The target is an SCP2 domain-containing protein, or possibly one domain of it.

Target sequence: MNAKEKLRALVEKMNREPAHIAEEKDRVFQFDLKESGSIQVQFKDGKAYMIEEATEEPNVTLKMNDESFIKMLNDDLNTTMAFMSGKLKVDGSMGLAMKLQQLVKEYKEVS

Starting nanobody binder, numbered sequentially: QVQLQESGGGLVQAGGSLRLSCATSTHLSSLIGVAWFRQAPGKEREFVAVLVPALDATDYANSVKNRFTISRDNAKNTVYLQMNSLKPEDTAVYYCAALEKGGSPREPSTYNNWGQGTQVTVSS

Co-folded model of the target and the binder:
Amino acid sequence: MNAKEKLRALVEKMNREPAHIAEEKDRVFQFDLKESGSIQVQFKDGKAYMIEEATEEPNVTLKMNDESFIKMLNDDLNTTMAFMSGKLKVDGSMGLAMKLQQLVKEYKEVS
Amino acid sequence: QVQLQESGGGLVQAGGSLRLSCATSTHLSSLIGVAWFRQAPGKEREFVAVLVPALDATDYANSVKNRFTISRDNAKNTVYLQMNSLKPEDTAVYYCAALEKGGSPREPSTYNNWGQGTQVTVSS
Repeated sequence: MNAKEKLRALVEKMNREPAHIAEEKDRVFQFDLKESGSIQVQFKDGKAYMIEEATEEPNVTLKMNDESFIKMLNDDLNTTMAFMSGKLKVDGSMGLAMKLQQLVKEYKEVS
Repeated sequence: QVQLQESGGGLVQAGGSLRLSCATSTHLSSLIGVAWFRQAPGKEREFVAVLVPALDATDYANSVKNRFTISRDNAKNTVYLQMNSLKPEDTAVYYCAALEKGGSPREPSTYNNWGQGTQVTVSS
């Protein structure tokens, strides 16, 4: 699956099993992907929405190549090491970047 | 705009120690990173160490690993660089820098706020 397909699959899983996002504050995560361009995920009222045109004001923007993004969604990216090495750039709250990593880990166990 | 003030530089004999301080005008938790860079005469500014508050993570240049330790005091909005086993090649002006937005923590060009620097001179 490409980066967009992987992200869409995660968003669908989140809405199918919303327990881990039910208490998330309303927020917009932006992903600036080198190959696929800008994509957003909005959390709103305990649901997740994939936005393929970056039209919302983001709370945090994560910049990386598509390969690193796919690894992140598979829980195969060490986010700290990626940031320290420059493979991941963060604009906004690092705490929100860590929250996303936590959500990915939680949904890895959801089928 | 974040203001940074270094202190603690000076003259020290080889094998000695110094502790540098970097006082920031804002809470450290609002910064992506706080780093030390150094510049010797005639050379480019080089990365020394970085602390990323949200990750409680640190990284070091290979040349200072196991001799230098970066740390923080959140209550004082201050980052420290403990420099042990100092060598003459550590002689430089040491700069504290803050990363507020974007960028890579080891690249000086991505840092948007810099202190004025503090001189460290290590005699043989």

All structures and changes in binding described here are computed predictions, not measurements.

## T58K

What happens with T58K in the binder's CDR2, where threonine has no assignable contacts because the starting design cannot be reliably docked? Predicted binding is essentially unchanged. The placement stays uncertain, and the starting sequence remains the working design.

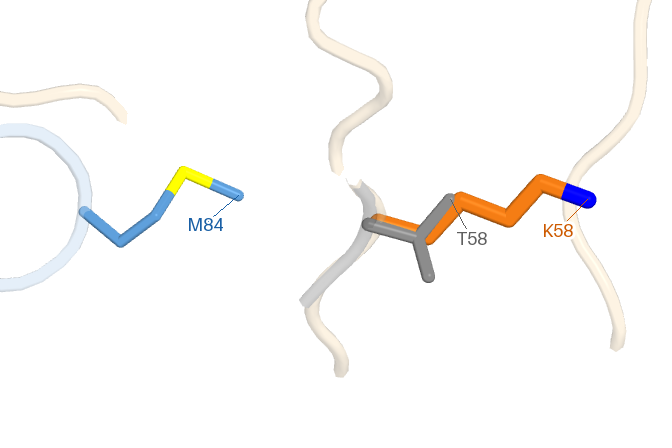
T58K near target M84, with the old side chain gray, the new one orange and the target blue. Dashes in these pictures mark polar contacts in a single prediction; some don't hold up in repeat predictions, and the text doesn't count them.

## V50I and G102E

How does the binder fare with V50I in CDR2 and G102E in CDR3, neither site having known contacts? Predicted affinity decreases. With still no dependable pose, neither the added bulk nor the negative charge can be singled out.

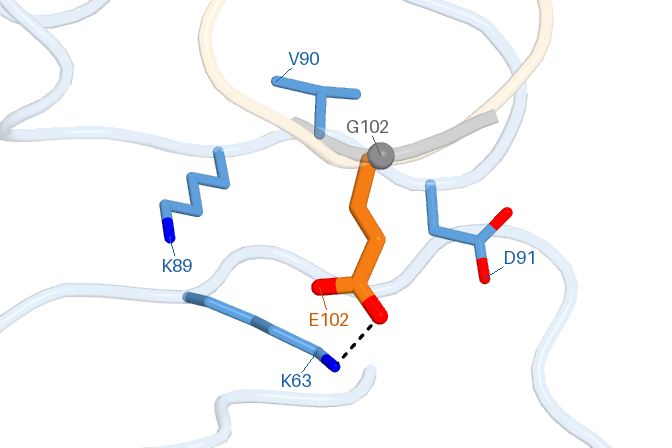
G102E with target K63, K89, V90 and D91.

## V34M, A54I and G102W

What follows from V34M in CDR1, A54I in CDR2 and G102W in CDR3, again without known contacts? This variant is much more likely to bind, by the model, and becomes the working design. A pose emerges in which binder W102 lies against target F83, V90, S93 and M94, while M34 and I54 make no consistent contact. A broad aromatic ring suits this mostly hydrophobic patch and plausibly anchors the loop, though the three replacements are not tested separately.

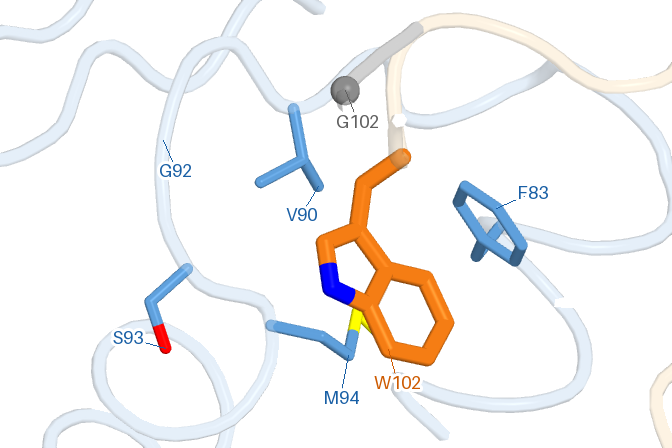
G102W with target F83, V90, G92, S93 and M94, the old binder overlaid on the new pose.

## R106N

Binder R106 in CDR3 rests against target S85, so what does R106N do? Predicted binding is much weaker. Asparagine only grazes target M84 and S85, although binder L55 gains contact with target M98. The loss of arginine's reach or positive charge may be responsible.

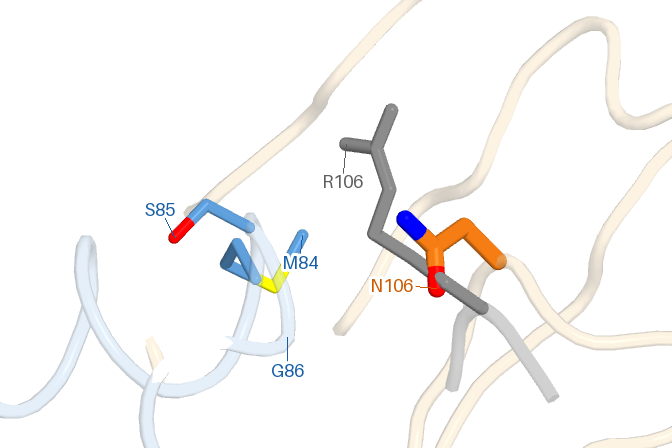
R106N with target M84, S85 and G86.

## A57R

What is the effect of A57R, where the CDR2 alanine touches target M84? The calculation disfavors it. Arginine reaches target T80 as well as M84, but binder D59 loses target M84, and binder W102 loses target S93. The backbone hydrogen bond to target V90 passes from binder G103 to W102. A long, charged side chain may unsettle the fit beside the methionine.

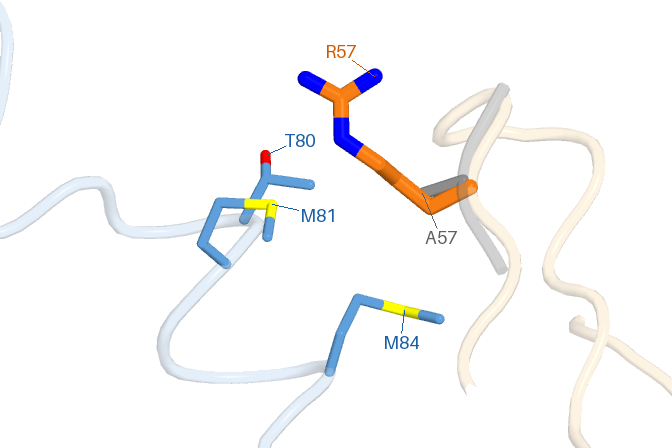
A57R with target T80, M81 and M84.

## P105M

How does P105M fare, given that this CDR3 proline sits against target F83 and M84? Predicted affinity falls sharply, and the binder can no longer be placed reliably. Methionine is also hydrophobic, so the likely loss is proline's compact ring and its restraint on the backbone.

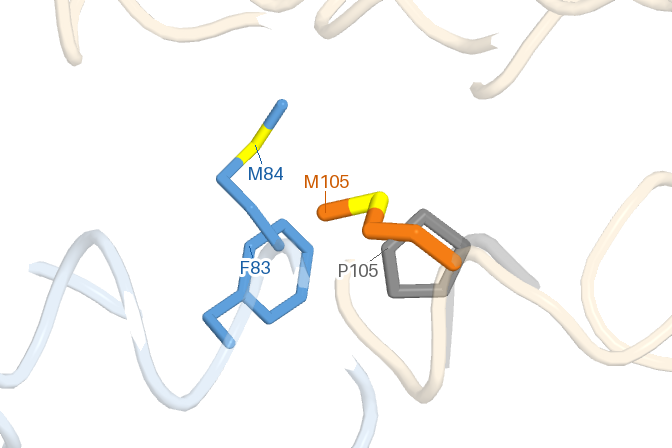
P105M with target F83 and M84, the variant overlaid on the earlier pose.

## G103L

Binder G103 in CDR3 forms a backbone hydrogen bond with target V90, so what comes of G103L? Predicted binding is much stronger, and this becomes the working design. Leucine lies against target K89, and binder W102 takes over the bond to V90. Binder L99 gains target F83, and L55 gains target M98. Contacts lapse between binder D59, W102 and S104 and target M84, S93 and K89, respectively. Leucine probably covers the hydrocarbon stem of the lysine while making the loop less flexible.

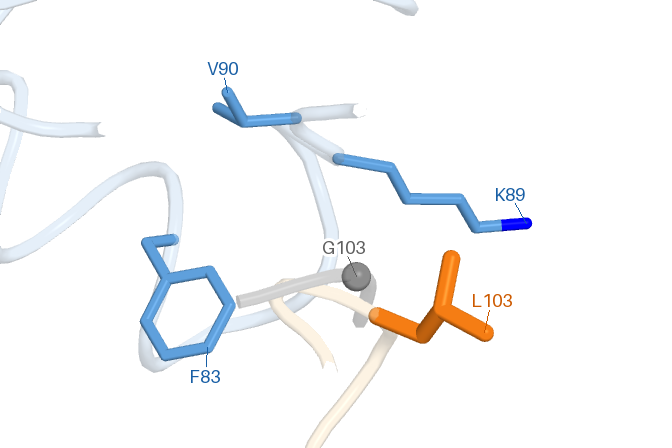
G103L with target F83, K89 and V90.

## S104P and E107A

What about S104P and E107A in CDR3, where serine skims target G86 and K89 and glutamate has no lasting contact? Predicted affinity increases, and both replacements join the working design. Proline settles against G86 and K89, A107 stays off the interface, and binder L55 loses target M98. Proline may stiffen the loop in a useful shape, but removing the negative charge could also contribute.

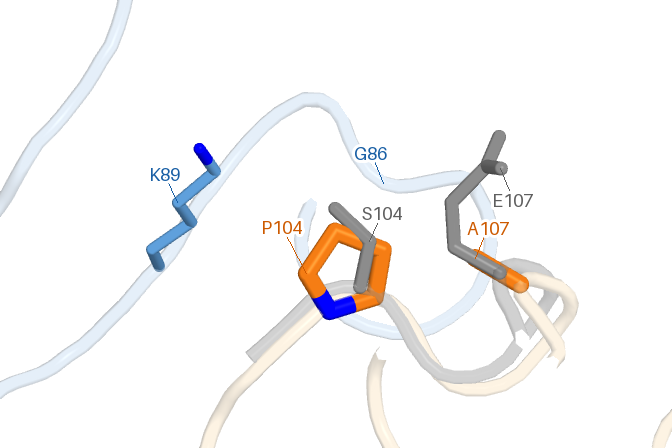
S104P and E107A with target G86 and K89.

## L99F and P105R

What happens with L99F and P105R in CDR3, where both old residues touch target F83 and the proline also meets M84? The variant is far less likely to bind, by the model, and has no dependable pose. Losing proline again could be enough, although the larger phenylalanine might also crowd the site.

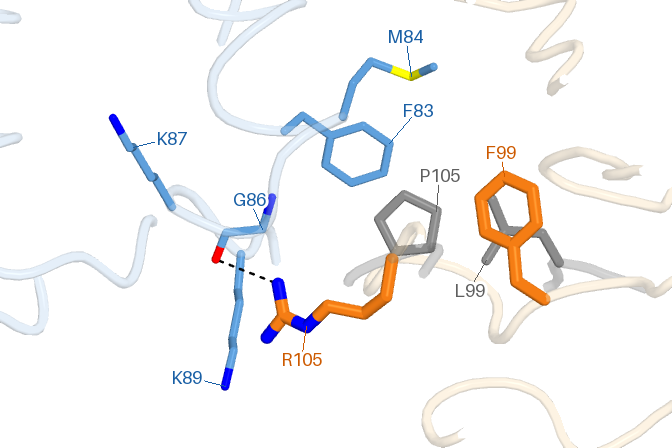
L99F and P105R with target F83, M84, G86, K87 and K89.

## I32F

Does I32F matter in CDR1, where isoleucine makes no consistent target contact? Predicted binding is weaker. Phenylalanine makes none either, but target F83 trades binder L55 for V52. Binder L55 gains target M98, and W102 hydrogen bonds to the backbone of target G92. The ring may act indirectly by displacing neighboring loops.

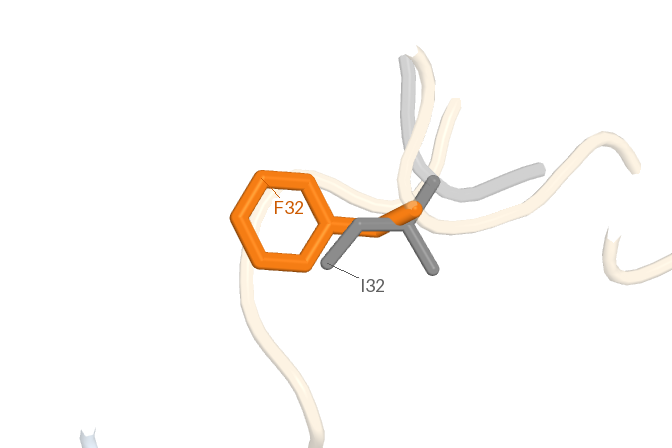
I32F, with no target residue close enough to draw.

## D59I

Binder D59 in CDR2 only brushes target M84, so how does D59I fare? It is disfavored by the calculation. Isoleucine does pack against M84, and binder R106 gains packing and a hydrogen bond to the backbone at target S85. These added contacts do not explain the decline.

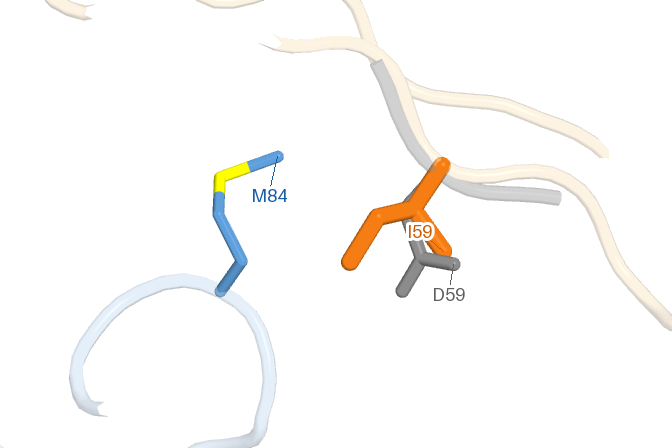
D59I with target M84.

## N112D

What does N112D do at a CDR3 position with no regular target contact? Predicted affinity hardly moves, and the working design stays as it is. Aspartate also remains off the interface, which probably explains why its charge is tolerated.

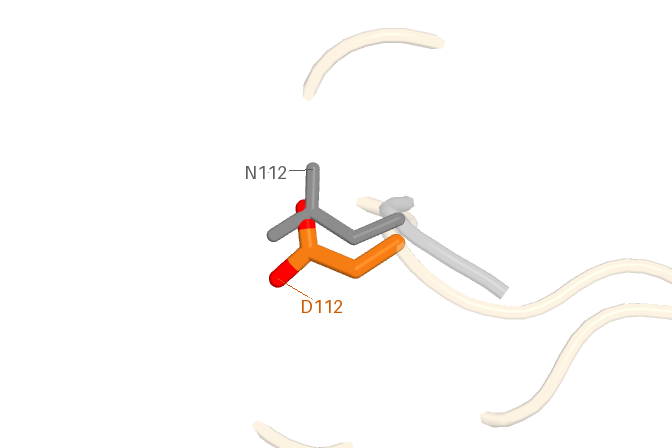
N112D, with no target residue close enough to draw.

## R106K

With binder R106 now only grazing target M84, what follows from R106K? The variant is about as likely to bind, by the model, and arginine is kept. Lysine makes the same light contact. Set beside the asparagine result, this suggests that length or positive charge matters more than arginine's particular tip.

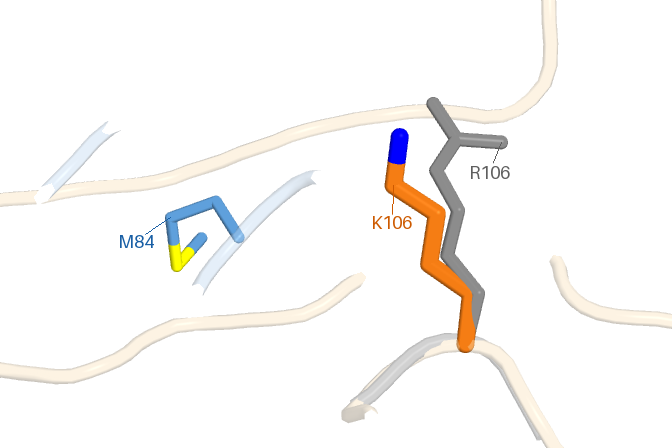
R106K with target M84.

## L55T and W102I

What happens with L55T and W102I, where the CDR2 leucine touches target T80 and F83, and the tryptophan covers target F83, V90 and M94 and bonds to V90's backbone? Predicted binding weakens greatly, and the pose becomes uncertain. Both replacements remove hydrophobic surface around F83, but this variant cannot separate their effects.

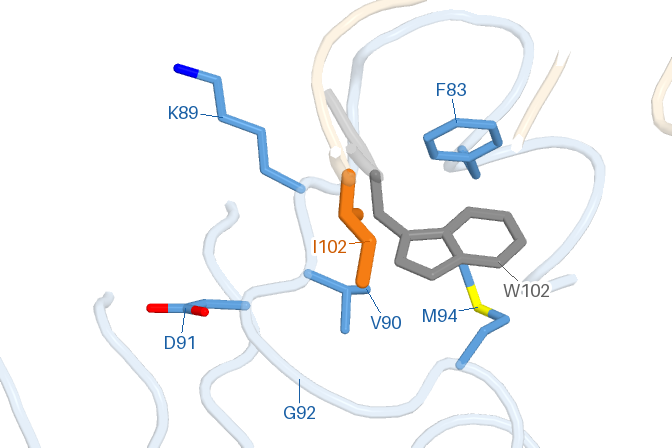
W102I with target F83, K89, V90, D91, G92 and M94, the variant overlaid on the earlier pose.

## L55T

What does L55T do alone, at the leucine lying against target T80 and F83? The calculation strongly disfavors it, and again no reliable pose results. Shorter, polar threonine probably cannot cover this part of the target helix. Since it suffices for a large loss, the preceding variant says little about W102I.

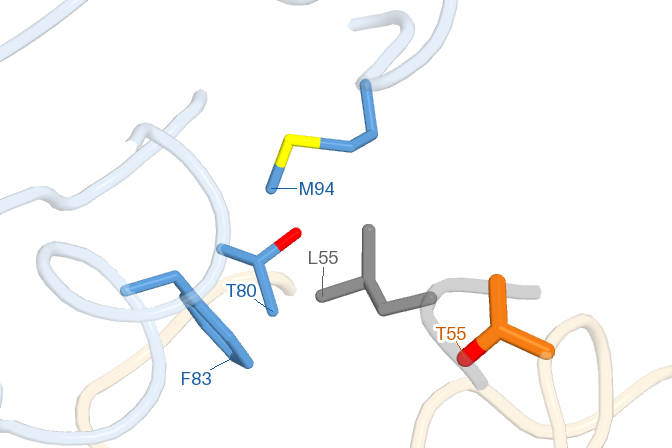
L55T with target T80, F83 and M94, the variant overlaid on the earlier pose.

## L55I, L103V and P105N

How do L55I, L103V and P105N fare together, when the old residues touch target T80 and F83, K89, and F83 and M84, respectively? Predicted affinity drops steeply. The binder adopts another pose, with I55 against target M81, V103 without consistent contact and N105 skimming target S93. Branching nearer the backbone at 55 and 103 may spoil the fit, but so may the loss of proline.

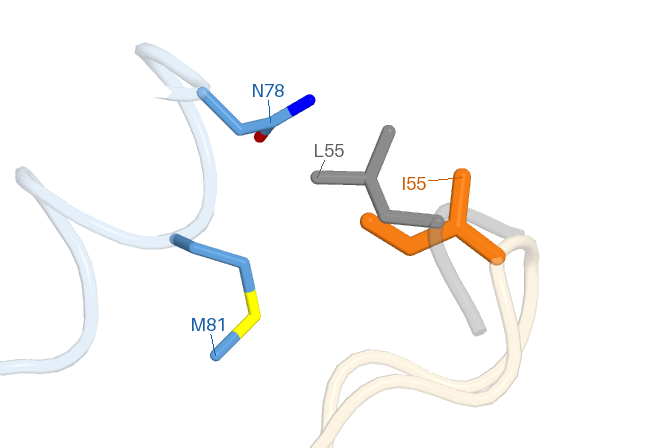
L55I with target N78 and M81, the old binder overlaid on the new pose.

## D59G and W102F

What comes of D59G and W102F, where aspartate brushes target M84 and tryptophan meets target F83, V90 and M94? Predicted binding is far weaker. Yet glycine still brushes M84, and phenylalanine keeps tryptophan's partners and the backbone bond to V90. Binder P104 loses target G86, L55 gains target M94, and R106 bonds to target M84's backbone. The contacts explain little, though a smaller ring or a looser CDR2 could be responsible.

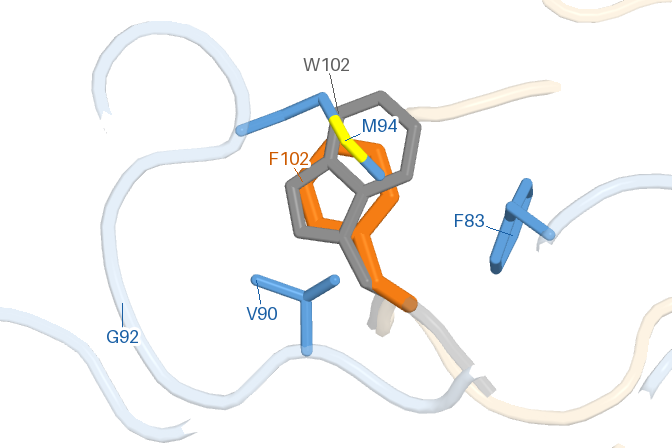
W102F with target F83, V90, G92 and M94.

## P104I and R106H

What is the effect of P104I and R106H, where proline rests on target G86 and K89 and arginine grazes target M84? The variant is less likely to bind, by the model. Isoleucine keeps proline's partners, histidine touches target S85 and bonds to M84's backbone, and binder L55 regains target M98. Lost rigidity or lost positive charge may outweigh these gains.

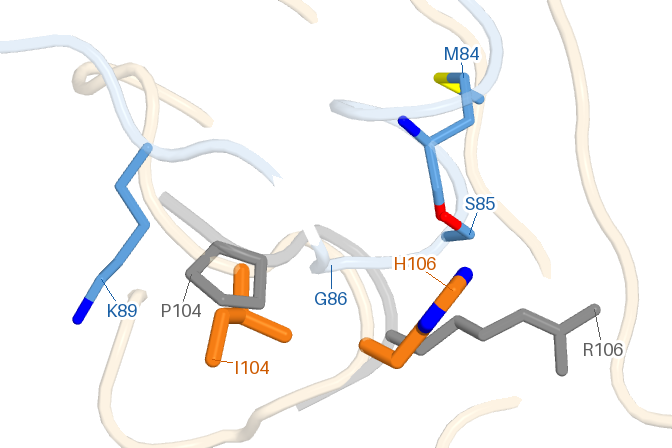
P104I and R106H with target M84, S85, G86 and K89.

## What this target wants

The best design overall carries V34M, A54I, G102W, G103L, S104P and E107A. It has a confidently modelled interface and much stronger predicted binding than the start.

Final sequence: QVQLQESGGGLVQAGGSLRLSCATSTHLSSLIGMAWFRQAPGKEREFVAVLVPILDATDYANSVKNRFTISRDNAKNTVYLQMNSLKPEDTAVYYCAALEKWLPPRAPSTYNNWGQGTQVTVSS

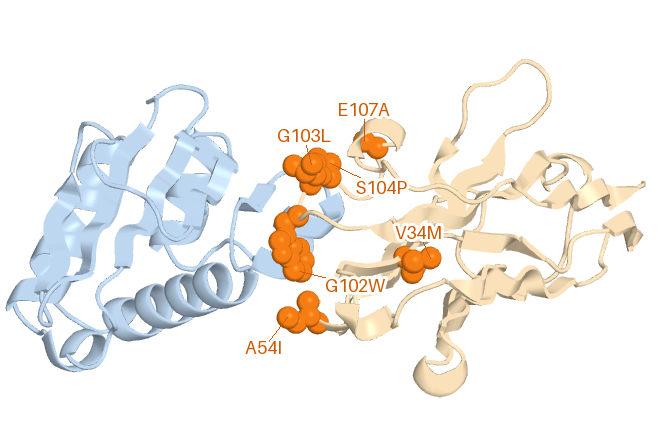
The final complex, with the target pale blue, the binder pale orange and the changed side chains as orange spheres.

The predictions favor hydrophobic cover for target F83, M84, V90 and M94. In CDR3, that means tryptophan at 102, packed on F83, V90 and M94 and paired with V90's backbone, although its side chain is never changed alone. They favor leucine at 103 against target K89, proline at 104 beside target G86 and K89, and proline at 105 on F83 and M84. Binder L99 adds to the cover of F83, and a long, positive side chain suits position 106.

In CDR2, they favor leucine at 55 against target T80 and F83, with compact V52 and A57 beside target M84. They disfavor threonine at 55, replacing P105, asparagine at 106, arginine at 57, isoleucine at 59 and phenylalanine at 32. Extra contacts alone do not ensure stronger predicted binding, and the fit and shape of the loops appear to matter more.